The target is Venom protein family 3 protein 2, from Lethocerus distinctifemur.

Target sequence: MKYLVTILLLALAAQYSHQADCDAKGSHDSVWGTRHPTDKVIYEKRVKLDYKILRKQSVDVYFPPKGSFNDYVISRIEAYDQQSDGTGGCAFISNGGVGQTAVTFHLKTQRGEGLDFLIKIYAQK

Starting minibinder sequence: DGDPPPPGPYRALSMLQLFIVIILLKMILKQVKNKKLRKILKKTIKQIKKYIKIRKRNFKKNKPPSFKQMIKTKKNIKKAVKMLLKDL

The predicted pose of the binder on its target:
């Protein structure tokens, strides 16, 4: 059969593979800090990048956003990966965070995928 | 808000993998004569295209992934490969 090689390529292409950059087991949720009874959500943002077929992508997210300020001390940060099918990205803090008044997130996609994170920031004065 | 995730480790095919699989299935379909096998290949391509649409829609609408459609797509591809190998 002329198409044996094509069938073998199909089988390989359909095979699930492990990702090197972050854990590919379902959701890539990240949590920093702890809840306190008096803390409140001071920031909530959904961050989305559409997929790019051959590329890894990254985006930086700044809190407080440009042109804003925040004087509350951050007590807890949550980044919930909405792509729970194993295609989600990874969230990192590159600056600031819990115990500070600012935080910078570095969000990375897997190659050929997008990302969709729900970010929540908690604080108390 | 969506289908519950299935137990154990699993992963959806990437968008790249889905497009490659469609291309390979179309190439095979040009060569296959068996009427039953051609029907299975066409059904599999149709299911992959449906899954891509649902995946894009759910992303746009902030809805969870459809694990039902993910599993159905993987099963259809697996069946197609199995049936093609038997036809050799």
């Amino acid at each position: 059969m002329k198409y044996l090689v094509t069938i073998l390529l199909l089988a390989l292409a359909a095979q699930y593979s492990h990702q090197a950059d972050c854990d590919a087991k379902g959701s890539h949720d990240s949590v920093w800090g702890t809840r306190h009874p008096t803390d409140k959500v001071i920031y909530e943002k959904r961050v989305k990048l559409d997929y790019k077929i051959l590329r890894k992508q990254s985006v930086d997210v700044y809190f407080p956003p440009k042109g804003s300020f925040n004087d509350y001390v951050i007590s807890r940060i949550e980044a919930y990966d909405q792509q729970s099918d194993g295609t989600g990205g990874c969230a990192f803090i590159s600056n600031g965070g819990v115990g500070q008044t600012a935080v910078t997130f570095h969000l990375k996609t897997q190659r050929g995928e997008g990302l969709d994170f729900l970010i929540k920031i908690y604080a108390q004065k | 808000d969506g289908d519950p995730p299935p137990p154990g480790p699993y992963r959806a095919l990437s968008m790249l993998q889905l497009f490659i699989v469609i291309i390979l299935l179309k190439m095979i379909l040009k060569q296959v004569k068996n009427k039953k096998l051609r029907k299975i290949l066409k059904k599999t391509i149709k299911q992959i295209k449906k899954y891509i649409k649902i995946r894009k829609r759910n992303f746009k609408k902030n809805k969870p992934p459809s694990f039902k459609q993910m599993i159905k797509t993987k099963k259809n591809i697996k069946k197609a490969v199995k049936m093609l190998l038997k036809d050799l």

Every structure and outcome here was predicted by a model, and none has been tested experimentally.

## Mutant 1: M27L/Q31K

With M27L/Q31K in the binder's first helix, predicted affinity was higher. M27 had grazed target T6 and Q31 had rested against target Y3, whereas both new side chains met target L4, a suitable partner for leucine and for lysine's hydrocarbon stem.

The binder also repositioned. Its first helix lost contacts around target L10 and A13, while its loop residue Y10 gained a hydrogen bond to the backbone of target S84 and a contact with D85. The gain may owe something to that movement and cannot be assigned to either replacement. This mutant became the parent, the design on which further replacements were made.

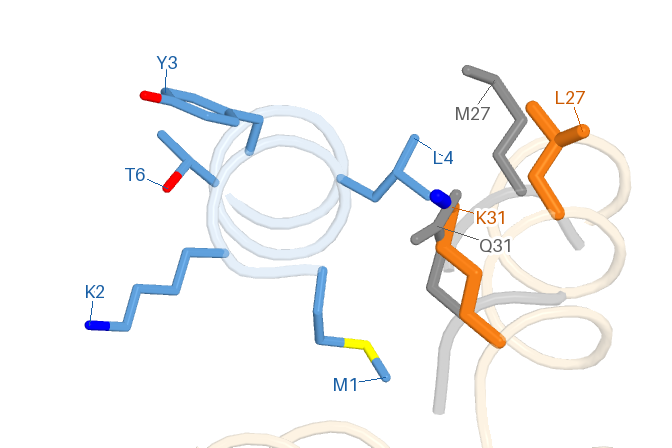
M27L/Q31K near target Y3, L4 and T6, with old side chains in gray, new ones in orange and target residues in blue. Throughout, dashed lines are the polar contacts of just the one model drawn; the text follows the consensus of the predictions, so the two can differ.

## Mutant 2: F59W

F59W, in the second helix, was predicted to bind more weakly. Like phenylalanine, tryptophan lay against target K48, L49 and D50 and made a backbone hydrogen bond to K48. Its larger ring also reached target Q83, L115 and D116, while binder P9 lost touch with target K25. These contacts do not readily explain the decline, and the parent kept F59.

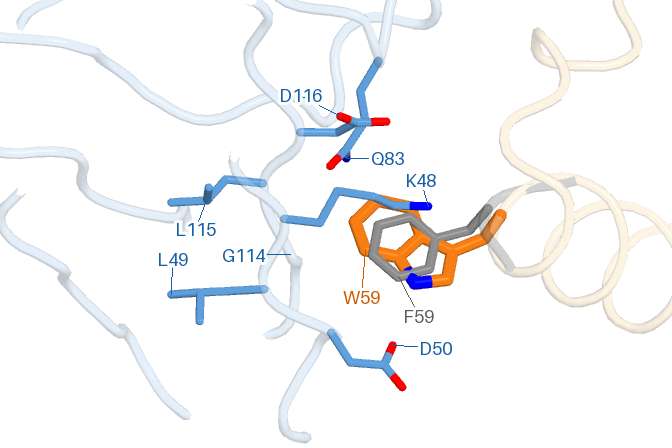
F59W among target K48, L49, D50, Q83, L115 and D116.

## Mutant 3: A12P

The loop replacement A12P made binding far less likely, by the model. Binder A12 had sat against target D85, the two joined by a hydrogen bond between their backbones, and the mutant could not be placed reliably. Proline lacks an amide hydrogen and restricts the chain's shape, either of which could have upset this pairing. Alanine stayed.

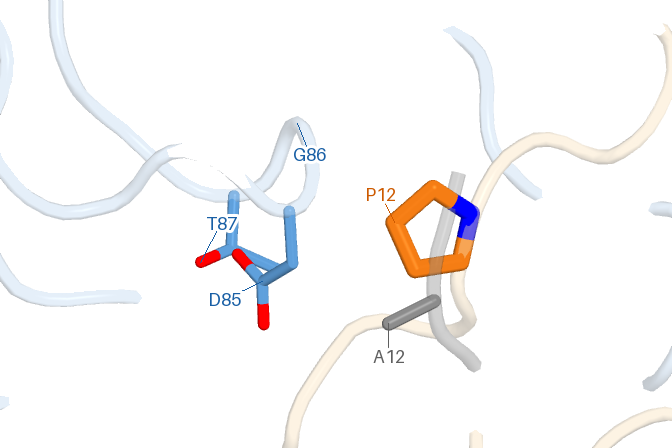
A12P beside target D85, G86 and T87.

## Mutant 4: I28E

Predicted affinity was lower for I28E, in the first helix. Isoleucine had touched target L4, and glutamate met V5 instead. Binder Q17, V21 and L27 also lost their contacts with target A11, L8 and L4, respectively. A charged carboxylate was probably a poor match for this greasy stretch of target helix, and the replacement was dropped.

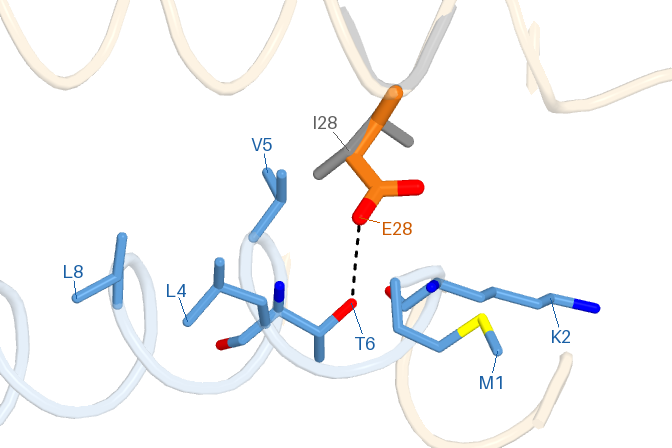
I28E near target L4, V5 and L8.

## Mutant 5: R11L/F67Q

The R11L/F67Q mutant was predicted to bind much more weakly, and the model found no dependable arrangement for the complex. In the parent, loop residue R11 hydrogen-bonded to target Q110 and the backbone of G86, and formed a salt bridge with E113. F67, in the third helix, covered target S84 and D85. Leucine cannot make arginine's polar bonds and glutamine lacks a broad aromatic face, so either loss could have been responsible. Neither replacement was kept.

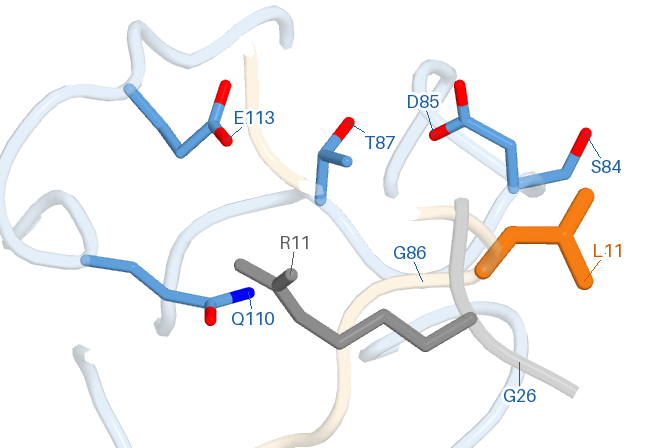
R11L, overlaid on the parent's pose, with target G86, Q110 and E113.

## Mutant 6: N62G

By the model, N62G was far less likely to bind. From the loop between the second and third helices, N62 had leaned on target R46 and hydrogen-bonded to K48. With glycine, the binder's position became uncertain. Removing the side chain presumably gave up this hold on the target's strand and may have loosened the loop as well. The parent was unchanged.

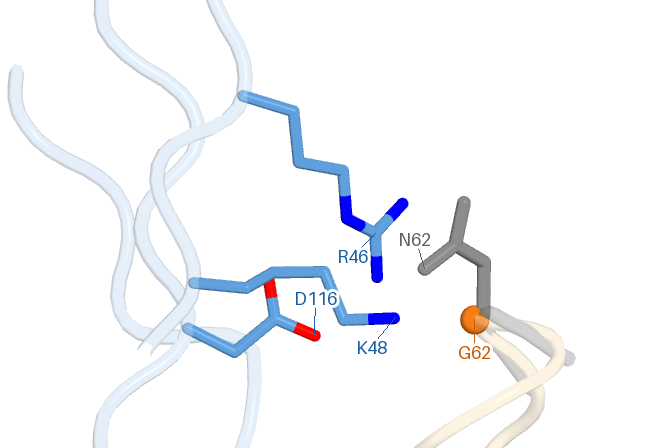
N62G, overlaid on the parent's pose, near target R46, K48 and D116.

## Mutant 7: L27K/F59H

Combining L27K and F59H sharply lowered predicted affinity and left no credible bound structure. Binder L27 had contacted target L4, and F59 had lain across target K48 and D50. Lysine brought charge to a hydrophobic contact, while histidine offered a smaller, more polar ring. Both were plausible liabilities, but this mutant could not separate them, and it was discarded.

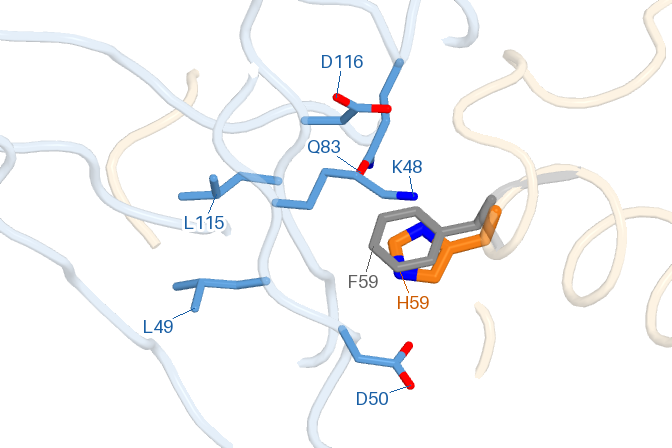
F59H, overlaid on the parent's pose, with target K48, L49 and D50.

## Mutant 8: K56R

K56R, in the second helix, was predicted to bind more tightly. Lysine had rested against target Y51, and arginine kept that contact while adding a salt bridge to target D50. Its flat, positively charged guanidinium group probably suited a site where an aromatic ring adjoins an acid. This mutant became the new parent.

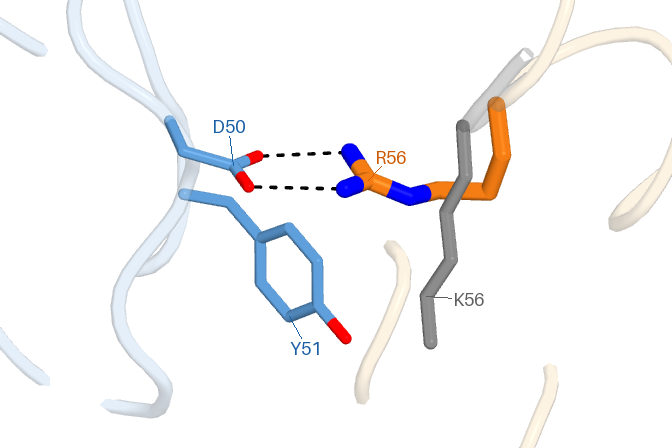
K56R beside target D50 and Y51.

## Mutant 9: S14E/M15R

For S14E/M15R, at the entry to the first helix, predicted affinity was much lower. Binder S14 had touched target Y16 and M15 had touched target Y51, but the mutant could not be positioned with any certainty. Placing charges at these two tyrosine contacts may have been costly, although the share of each replacement is unknown. Both were left behind.

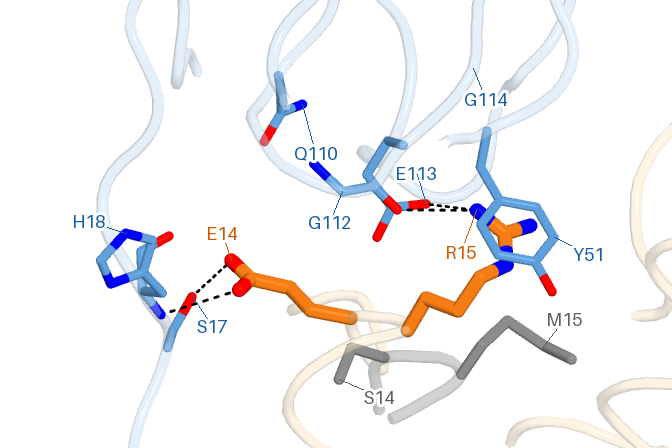
S14E/M15R near target S17, H18, Y51 and E113.

## Mutant 10: F59W

F59W was tried again, now alongside R56, and predicted affinity was higher. Tryptophan preserved phenylalanine's backbone hydrogen bond to target K48 and its contacts with K48 and D50. It also reached target L49 and formed a hydrogen bond with Q83, which binder P65 no longer touched.

That hydrogen bond was absent in mutant 2, which differed only in having K56. Arginine, about a helical turn away, may have helped the indole settle where its NH could be used, though the contacts do not prove this. W59 was carried forward.

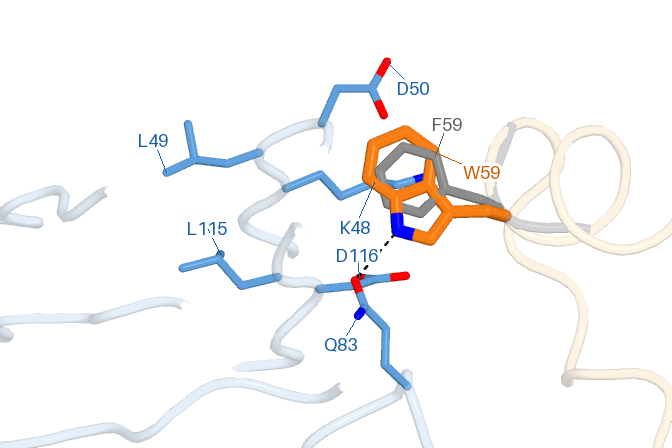
F59W with target K48, L49, D50 and Q83.

## Mutant 11: R56K/W59H

The model judged R56K/W59H far less likely to bind and could not settle on a complex. Binder R56 had engaged target D50 and Y51, while W59 spanned target K48 through D50 and bonded to Q83. Lysine at 56 had supported a well-defined complex in earlier parents, so histidine was the stronger suspect, although this pair did not isolate it. The parent retained R56 and W59.

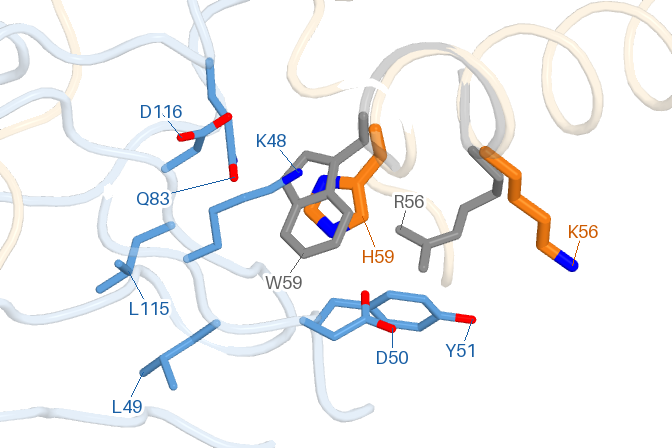
R56K/W59H, overlaid on the parent's pose, near target K48, D50, Y51 and Q83.

## Mutant 12: M15W

With M15W, the binder was predicted to bind more tightly. Both methionine and tryptophan contacted target Y51, but the indole offered a broader surface, which probably suited the tyrosine ring.

Other contacts changed too. Binder Y10 reached target G26, V21 moved from target L8 to L9, and L24 met target V5, while binder L13 and Q17 lost contacts with target L12 and A11. Some of the benefit may have come from this resettling. The mutant took over as the parent.

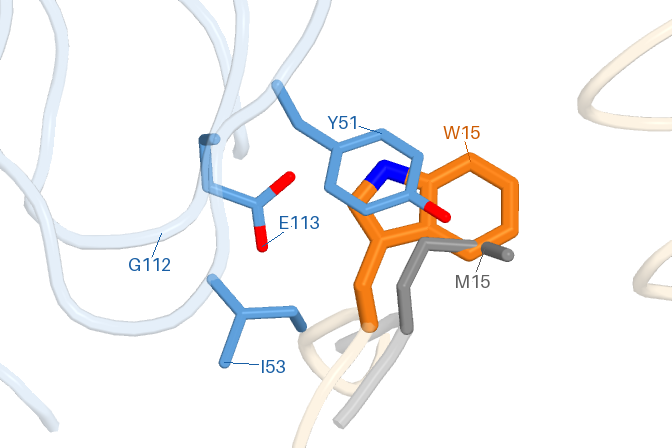
M15W near target Y51, I53, G112 and E113.

## Mutant 13: L84W

L84W, in the third helix, brought a large drop in predicted affinity. Leucine had only brushed target T6 and L9, and with tryptophan the model gave no trustworthy placement. So light a contact explains little, but the bulky ring may have crowded the target's helix or the binder's own core. Leucine remained.

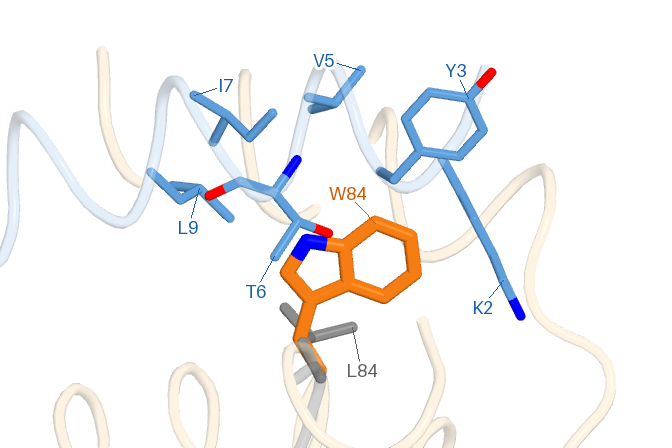
L84W, overlaid on the parent's pose, near target V5, T6 and L9.

## Mutant 14: N62G

Made on the current parent, N62G was again predicted to bind much more weakly. This time the model did place the binder, in an altered position. Glycine made a backbone hydrogen bond to target R46, but asparagine's bond to K48 was gone, and binder Y10 lost its contacts with target G26, S84 and D85. The asparagine therefore seemed to help hold the wider interface in register, and it was kept.

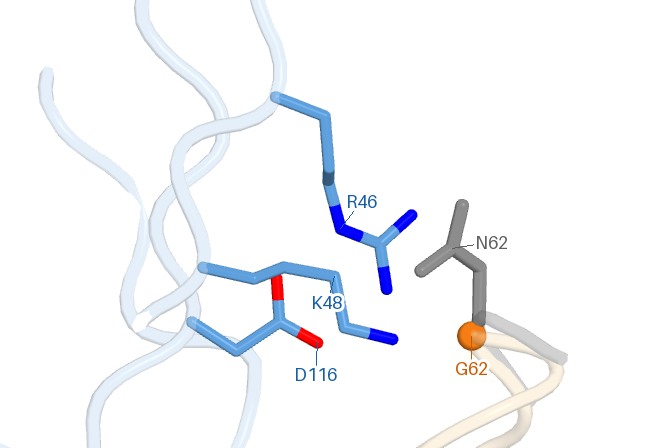
N62G beside target R46, K48 and D116.

## Mutant 15: L85F

L85F, near the end of the third helix, left predicted affinity about the same. Leucine had contacted target L10, and phenylalanine met L9 as the binder moved. Binder W15 gained a hydrogen bond to target E113, but V21 and L24 lost contacts with target L9 and V5, and binder D87 lost its salt bridge to target K2. These changes may have roughly cancelled, and the parent kept L85.

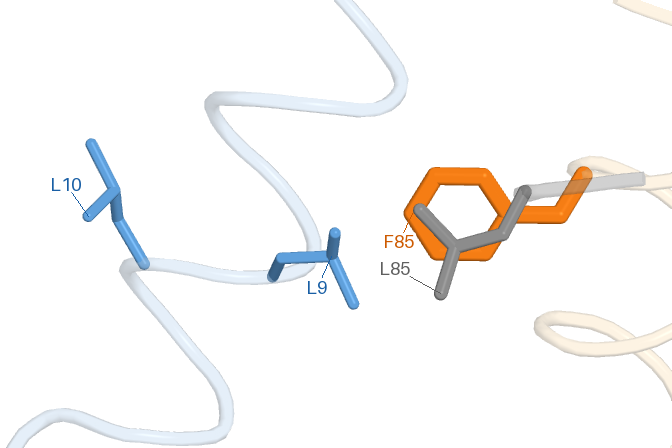
L85F next to target L9 and L10.

## Mutant 16: W59H

On its own, W59H made the design far less likely to bind, by the model. No reliable complex emerged to replace the one in which tryptophan covered target K48 through D50 and hydrogen-bonded to Q83. Histidine can also make hydrogen bonds, but phenylalanine had worked here without one from its ring, so a sizeable hydrophobic face was probably the main need. Histidine could thus have been enough to account for mutants 7 and 11. W59 stayed.

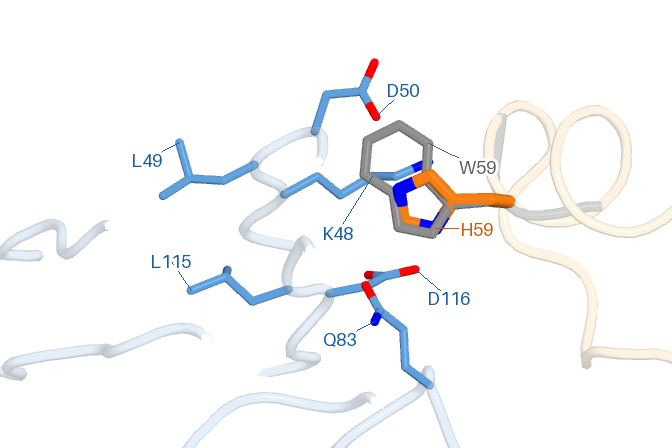
W59H, overlaid on the parent's pose, with target K48, L49, D50 and Q83.

## What this target wants from a binder

The best design overall was mutant 12, which carried M15W/M27L/Q31K/K56R/F59W. Its predicted affinity was far higher than that of the starting design, and the model was confident in its interface.

Final sequence: DGDPPPPGPYRALSWLQLFIVIILLKLILKKVKNKKLRKILKKTIKQIKKYIKIRRRNWKKNKPPSFKQMIKTKKNIKKAVKMLLKDL

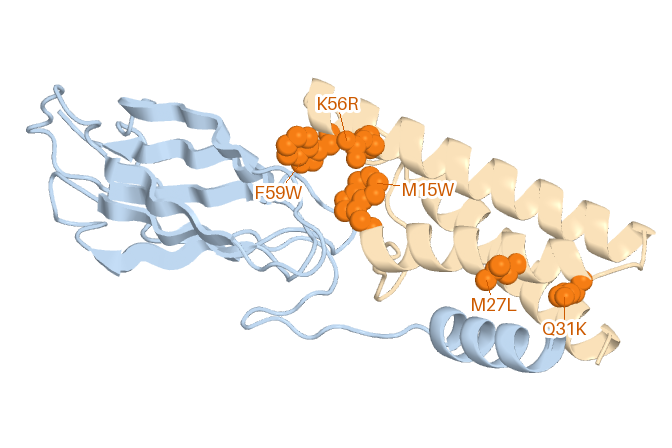
The final complex, with the target in pale blue, the binder in pale orange and side chains that differ from the start as orange spheres.

Around target K48 through Y51, the predictions favored large, flat side chains. Binder W15 and R56 both contacted target Y51, although arginine's salt bridge to D50 did not persist in the final model. Position 59 called for a hydrophobic aromatic ring, with tryptophan beating phenylalanine only when R56 was present. Nearby, binder N62 supplied a polar side chain for target K48.

At the target loop from S84 to G86, the favored designs kept binder Y10, A12 and F67 in close contact, with R11 and R55 pairing with target E113. Hydrophobic binder residues, including V21, L24, L25 and I28, lined the target's N-terminal helix, while L16 and F19 covered target I53. Several of these positions were never varied, so their roles rest on modelled contacts alone.

The predictions argued against proline at binder position 12, glutamate at 28, histidine at 59, glycine at 62 and tryptophan at 84. They also disfavored R11L/F67Q and S14E/M15R, though only as pairs.